# Side-chain chemistry at a minibinder interface with a HEPN domain protein

The site considered here, on a HEPN domain-containing protein from *Dehalococcoides*, poses a mixed chemical problem. Aromatic and aliphatic side chains lie among charges of both signs, so a partner must cover nonpolar surface while compensating polar groups for the water they lose. The starting partner is a 63-residue minibinder with three helices and an acidic tail. All structures and outcomes below are computed, and none rests on a binding measurement.

Target sequence: MDLKNLLNDGRIKEHTPSKQEIKQLLAVFDRDITDAQIEILSTDRKFSTAYNAALTIARIALVSSGYRITGEGSHYWTIQALTFILPLDTSMIRKFDKFRQKRNISGYEMTGMISEQDTKEMIDLAREIHSVVLKWLSENHPEFI

Starting binder: QMTDEEEDEAVYRAVFAYDRYKRADKNTPAGRRARREFERRLRKAGFKSERELLEFLDDDDDQ

Here is the predicted structure of the unmutated complex.
């Protein structure tokens, strides 16, 4: 599996990025990561908000590279595609996908409850991916920052 | 036990086989072969059913 396979199979599509689009996505991340740290929110709400922040910053990497995600399993394919774009540790990708799976369970089934530790780790992971993406943008796509 | 990379490839191959199976005419020998290949790939990826694969991939909100 590689980006060419994902493109040919319709999991991602070619996309022409713009600076305005990237700035808007960065602003969404900033809002969501701030909201995820509001102390009085429920654990599940904080987890979901931090997860969405991580997904938004991952989408910046794809869009900046000239792609966008479409179709079913978009979260899964977004996370898988990161391995070909960003210098992320394998452990970070596995953790992100495990949290994707927990979010699916939490959203539709009550059997996979989210712990406070899960939420802390989701917030930390979103911040880590954000830091990697900002550095990667400055080095590879300075036109968007 | 499979590595993380082997698991990712297995899921990719199962989804690829799923697409072929769903496009095939189930009432032909080729369609029956596509179904058997999908079922084989599905089990290799660790899923018990088509529904379990689709739930694994499902998003609970818009992108």
């Amino acid at each position: 599996m590689d980006l060419k396979n994902l493109l040919n199979d319709g999991r991602i599509k070619e996309h022409t990025p713009s600076k305005q689009e990237i700035k808007q996505l960065l602003a969404v991340f900033d809002r969501d990561i701030t909201d995820a740290q509001i102390e009085i929110l429920s654990t599940d709400r904080k987890f979901s908000t931090a997860y969405n922040a991580a997904l938004t910053i991952a989408r910046i990497a794809l869009v900046s590279s000239g792609y966008r995600i479409t179709g079913e399993g978009s979260h899964y394919w977004t996370i898988q595609a990161l391995t070909f774009i960003l210098p992320l540790d394998t452990s970070m990708i596995r953790k992100f996908d495990k949290f994707r799976q927990k979010r699916n369970i939490s959203g539709y089934e009550m059997t996979g409850m989210i712990s406070e530790q899960d939420t802390k780790e989701m917030i930390d992971l979103a911040r880590e991916i954000h830091s990697v993406v900002l550095k990667w943008l400055s080095e590879n796509h300075p036109e968007f920052i | 036990q499979m590595t993380d990379e082997e698991e990712d490839e297995a899921v990719y191959r199962a989804v690829f086989a799923y697409d072929r199976y769903k496009r095939a005419d189930k009432n032909t020998p080729a369609g029956r072969r596509a179904r058997r290949e999908f079922e084989r790939r599905l089990r290799k990826a660790g899923f018990k059913s088509e529904r379990e694969l689709l739930e694994f991939l499902d998003d609970d909100d818009d992108q």

Each mutant is made from, and compared with, the best design so far, called the template.

## Helix 1 and the C-terminal contacts

Tyr12Leu + Phe16Arg + Asp59Asn is predicted to bind far more weakly than the starting template. In the template, Tyr12 of binder helix 1 lies against target Met1, Asn5, Asp9 and Trp77 and hydrogen-bonds to Asp9, which binder Phe16 also touches. Asp59, in the binder's tail, hydrogen-bonds to target Ser74 and His75. The mutant cannot be placed reliably on the target, and the loss cannot be assigned to any one edit.

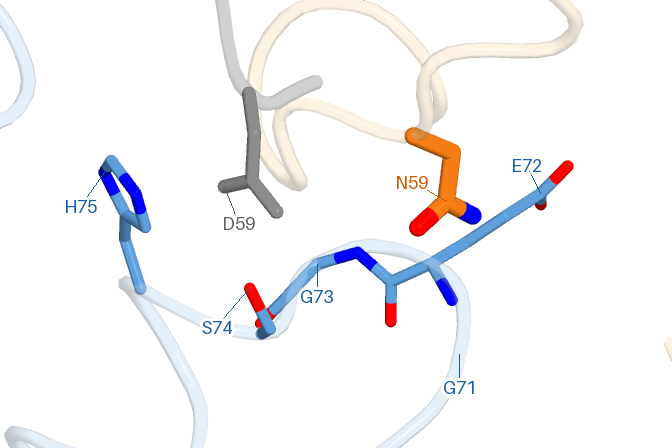
Asp59Asn, laid onto the template's pose near target Gly73, Ser74 and His75, with the old side chain gray, the new one orange and target residues blue. These views use one predicted model apiece and draw its polar contacts as dashes; the discussion ignores those that don't recur across predictions.

Asp4Glu is expected to hurt. Binder Asp4, early in helix 1, rests against target Arg94, and glutamate keeps its charge while adding a methylene. Reach may therefore matter here, although there is no dependable model of the mutant complex to confirm this.

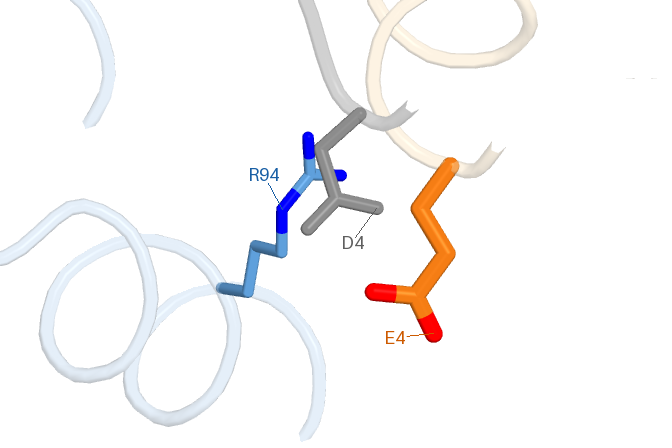
Asp4Glu beside target Arg94.

Phe56Trp is expected to give a weaker binder. On binder helix 3, Phe56 packs against target Tyr76 and Gln101, while its backbone hydrogen-bonds to Arg100. The placement of the mutant is uncertain, but the result suggests that being aromatic is not enough at this position.

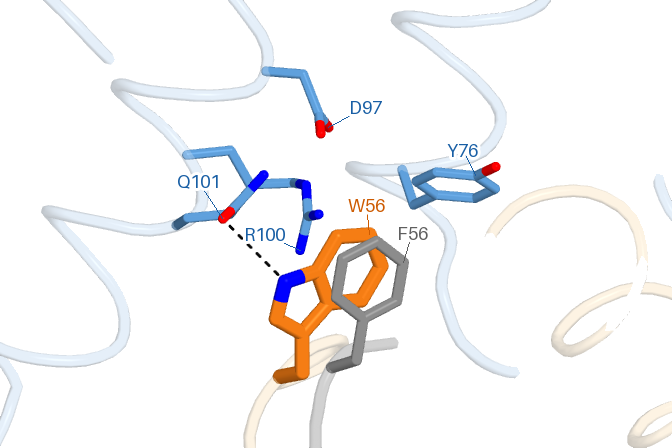
Phe56Trp among target Tyr76, Asp97, Arg100 and Gln101.

## The surface around target Asp9

With Phe16Arg alone, the design is predicted to bind more tightly, and it becomes the template. Phenylalanine offers target Asp9 only nonpolar contact, whereas arginine keeps the packing and adds a salt bridge. Pairing with the carboxylate is the likely source of the gain, which the accompanying edits evidently mask in the first mutant.

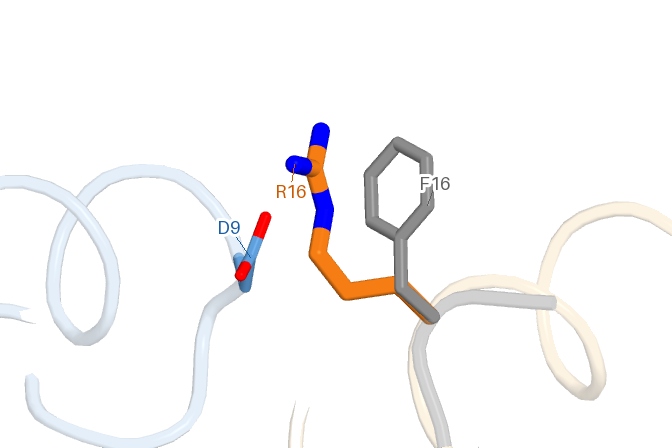
Phe16Arg facing target Asp9.

Tyr12Phe is predicted to bind about as tightly as the template and is not retained. Removing the hydroxyl removes the hydrogen bond to target Asp9, but the ring still covers Met1, Asn5, Asp9 and Trp77 and now reaches Leu6. Either the hydrogen bond contributes little or the added packing offsets its loss.

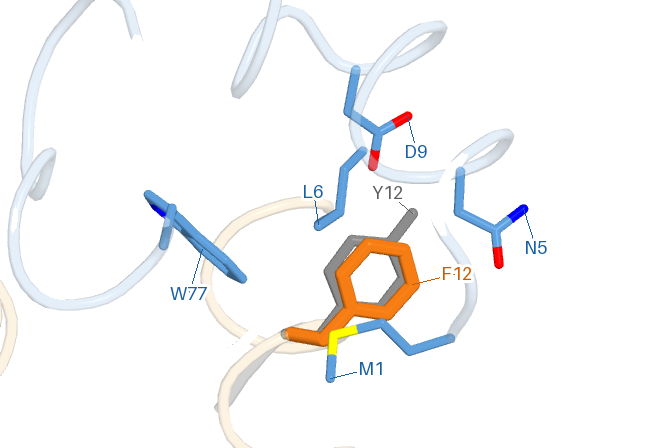
Tyr12Phe against target Met1, Asn5, Leu6, Asp9 and Trp77.

## Helix 3 and the tail, together with helix 1

Arg51Tyr + Phe56His + Asp59His is expected to be a much weaker binder. Binder Arg51, on helix 3, has no persistent target partner. The other edits put a more polar ring in place of the one beside target Tyr76 and remove the carboxylate beside Ser74 and His75. These are the likelier causes, but no reliable complex emerges and the effects cannot be separated.

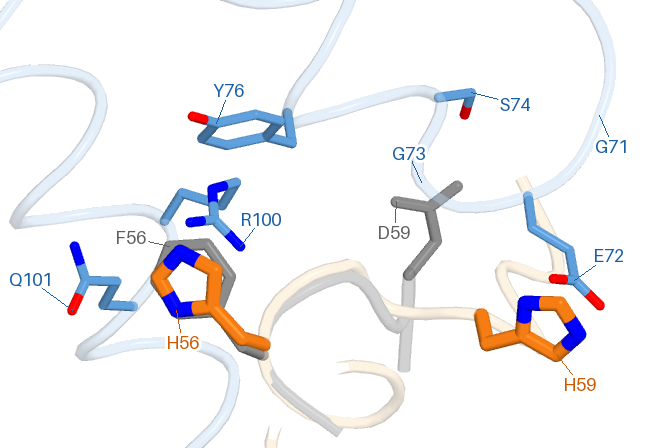
Asp59His and Phe56His, overlaid on the template's pose near target Gly73, Ser74, Tyr76, Arg100 and Gln101.

Together, Glu7Arg + Tyr12Leu + Asp60Thr are expected to hurt. Binder position 7 makes no lasting contact with either side chain. In the tail, Asp60 only grazes target Arg103, Gly107 and Tyr108, whereas threonine packs against Tyr108 and hydrogen-bonds to it. Binder Leu12 keeps target Met1 and Trp77 but loses Asn5 and Asp9, and this reduced coverage plausibly outweighs the new tail contact.

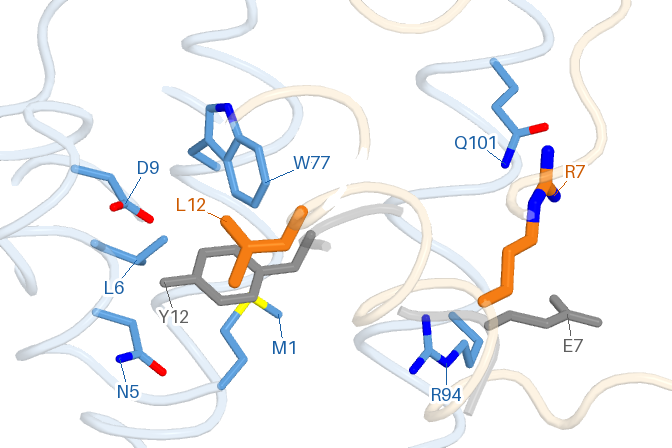
Tyr12Leu and Glu7Arg with target Met1, Asn5, Asp9, Trp77, Arg94 and Gln101.

The mutant Asp19Glu + Phe56Arg + Asp61Tyr is predicted to bind far more weakly. In the template, binder Asp19 and Asp61 form salt bridges with target Arg11 and Arg103, respectively. The edits lengthen the first acid, remove the second and introduce a positive charge near target Arg100. Each could be costly, but without a trustworthy structure their shares remain unknown.

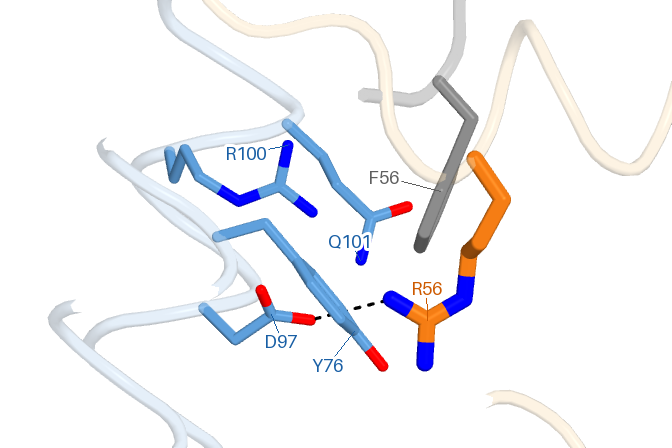
Phe56Arg near target Tyr76, Asp97, Arg100 and Gln101.

Asp4Glu + Tyr12Lys + Leu57Glu is expected to hurt severely. In this template, binder Asp4 forms a salt bridge with target Arg94, Tyr12 covers the patch around Met1 and Trp77, and Leu57 of helix 3 leans on target Tyr76. The mutant has no well-defined binding mode. It repeats an edit that is unfavorable alone and puts charges at two packing positions, where shedding water would probably be expensive.

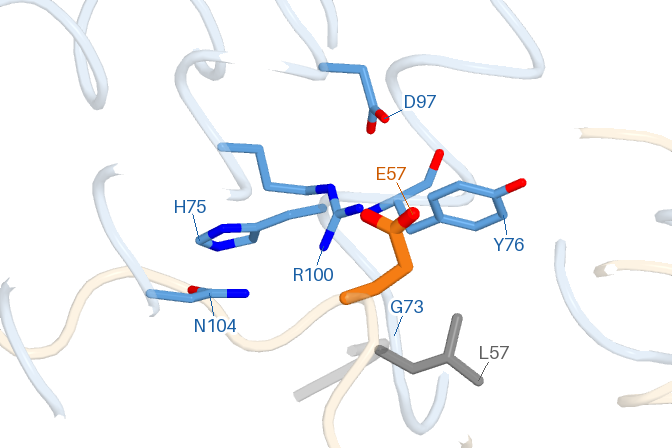
Leu57Glu, superposed on the template's pose near target His75, Tyr76, Asp97 and Arg100.

## Helix 1 across target Trp77

Tyr12Phe + Val15Ala + Arg20Gln is predicted to bind far more tightly, and all three edits pass into the template. Binder Phe12 again adds contact with target Leu6. Ala15 keeps the contact that valine makes with target Trp77 and gains a backbone hydrogen bond to Arg11. Binder position 20 has no stable partner before or after, and the salt bridge from binder Asp61 to target Arg103 is lost.

Because Tyr12Phe alone is neutral, the gain seems to require at least one of the other edits. A smaller side chain at position 15 may let the helix settle closer, but no mutant isolates that effect.

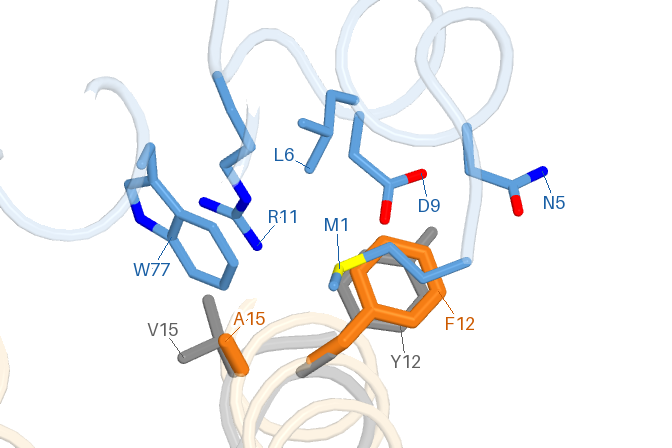
Tyr12Phe and Val15Ala with target Met1, Asn5, Leu6, Asp9, Arg11 and Trp77.

Asp8Ser + Leu42Met + Asp62Ala is expected to be a stronger binder and is carried forward as the template. Binder Asp8 packs against target Gln80 and pairs with Arg94, whereas serine only brushes Met1, Tyr76 and Gln80. Binder positions 42, on helix 2, and 62, in the tail, have no consistent contact in either design. Packing of binder Asp4 on target Arg94 and of binder Asp59 on target Ser74 also disappears. The contacts do not explain this improvement.

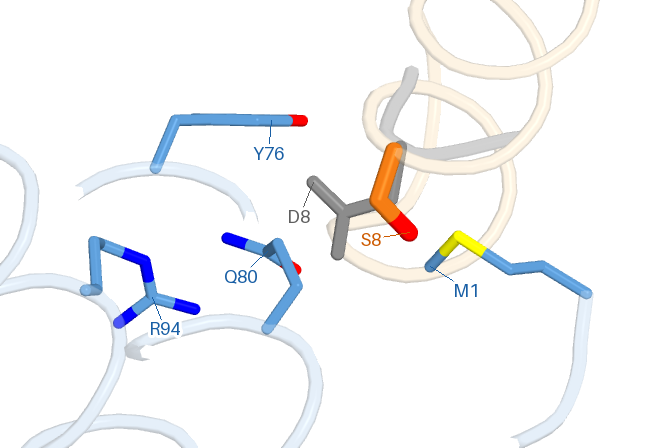
Asp8Ser near target Met1, Tyr76, Gln80 and Arg94.

Ala15Leu + Asp59Leu + Asp60Glu is expected to hurt greatly. In the template, binder Ala15 sits against target Trp77, and Asp60 only skims Arg103. Binder Asp59 now hydrogen-bonds to the backbone of target His75 and Tyr76 and to Asn104, and forms a salt bridge with Arg100. A leucine side chain can make none of these polar bonds, and added bulk at position 15 may crowd Trp77. Both explanations are tentative, since the mutant yields no convincing arrangement on the target.

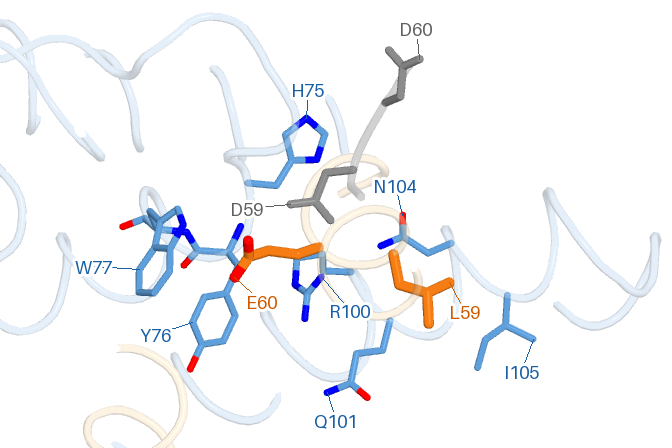
Asp59Leu and Asp60Glu, laid onto the template's pose near target His75, Tyr76, Arg100 and Asn104.

Phe12Thr is predicted to bind much more weakly. The short, branched threonine retains target Met1 and Trp77 but loses Asn5, Leu6 and Asp9. Elsewhere, binder Ser8 gains a hydrogen bond to target Gln80, and binder Asp59 gains one to the Ser74 backbone while losing its packing on Arg100 and its bond to Asn104. Considered with the similar outcomes for tyrosine and phenylalanine, this suggests that position 12 needs the breadth of an aromatic ring.

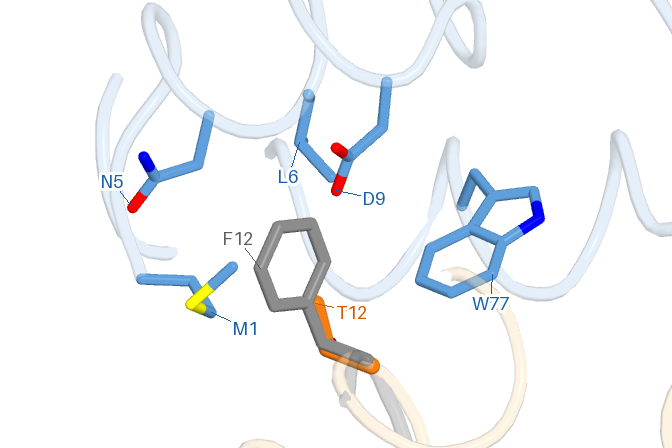
Phe12Thr with target Met1, Asn5, Leu6, Asp9 and Trp77.

The Arg16Tyr mutant is expected to be a far weaker binder. Tyrosine touches target Asp9 but cannot form the salt bridge, and binder Asp59 also loses its hydrogen bond to the backbone of target Tyr76. Both aromatic residues examined at position 16 fare worse than arginine, which supports charge pairing as its role.

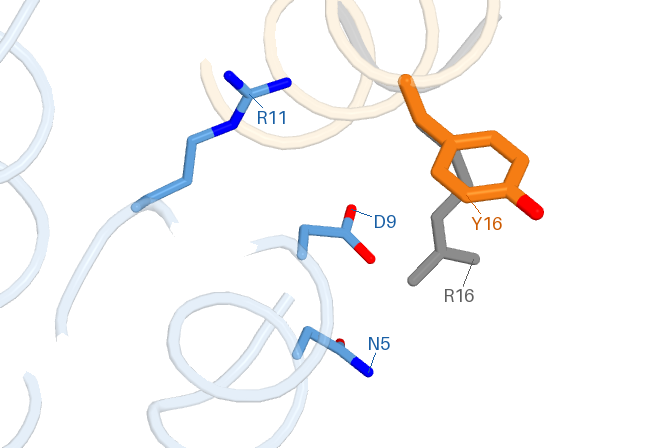
Arg16Tyr beside target Asn5, Asp9 and Arg11.

## The surroundings of target Tyr76

Asp59Val is expected to hurt. The tail aspartate's bonds to target His75, Tyr76, Arg100 and Asn104 give way to a glancing contact with Gly73, and the binder moves on the target. As a single edit, this is the most direct evidence that the carboxylate helps hold the tail in place.

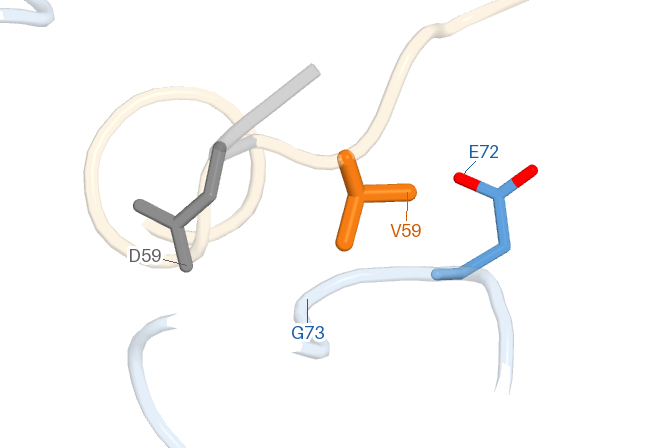
Asp59Val near target Glu72 and Gly73, with the old binder laid onto the new pose.

Val11Ile is expected to make little difference, so the template keeps valine. Either side chain reaches from binder helix 1 to target Tyr76, and the extra carbon finds no new partner.

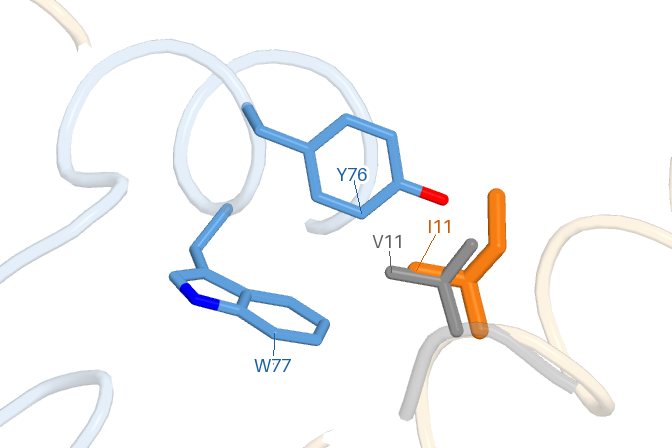
Val11Ile beside target Tyr76 and Trp77.

Asp19Leu + Phe56Trp + Asp60Gly is predicted to bind more weakly. Binder Leu19 trades the salt bridge with target Arg11 for packing against Asp9, Arg11 and Trp77. Trp56 keeps the contacts of phenylalanine and adds a hydrogen bond to target Gln101, while Gly60 lightly touches Asn104 instead of Arg103. The binder shifts, bringing its Ser8, Phe12 and Ala15 against target Arg94, Gln80 and Tyr76, respectively. In exchange, binder Asp4 loses its salt bridge to Arg94, Glu9 its hydrogen bond to the Met1 backbone, and Phe12 its contact with Asn5. The new contacts apparently fail to repay these losses, though the blame cannot be divided among the edits.

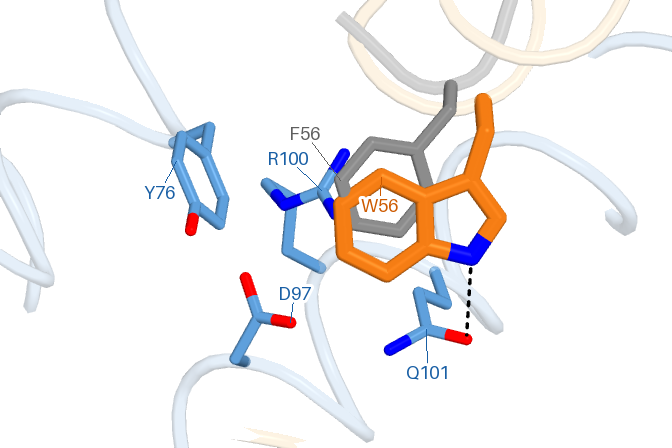
Phe56Trp with target Tyr76, Asp97, Arg100 and Gln101.

## The interface as a whole

The best design carries Asp8Ser + Tyr12Phe + Val15Ala + Phe16Arg + Arg20Gln + Leu42Met + Asp62Ala. It is predicted to bind far more tightly than the starting binder, and its interface is modelled with confidence.

Final binder: QMTDEEESEAVFRAARAYDQYKRADKNTPAGRRARREFERRMRKAGFKSERELLEFLDDDDAQ

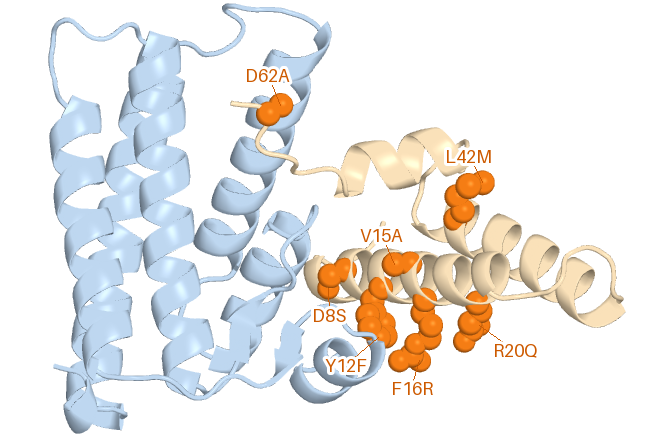
The final complex, with the target pale blue, the binder pale orange and side chains that differ from the start as orange spheres.

The predictions favor a nonpolar center bordered by matched charges. On binder helix 1, they favor phenylalanine or tyrosine at position 12 to span the target surface from Met1 to Trp77, and arginine at 16 to pair with target Asp9. Alanine at 15 appears to suit target Trp77, although its support comes from combined edits, and either valine or isoleucine serves at 11. Binder Asp4 and Asp19 pair with target Arg94 and Arg11, and Glu9 bonds to the target's Met1 backbone. On helix 3, Phe56 and Leu57 cover target Tyr76. In the tail, Asp59 engages the target backbone, Arg100 and Asn104, while Asp61 again pairs with Arg103 in the final model.

Single edits argue against threonine at binder position 12, phenylalanine or tyrosine at 16, valine at 59, and enlarging Asp4 to glutamate or Phe56 to tryptophan. Combined edits argue, less directly, against bulk at 15, replacing Asp19, and charges at 12, 56 or 57. Not every salt bridge needs preserving, since the best design does without that of Asp8, but the predictions favor keeping those of Arg16 and Asp59.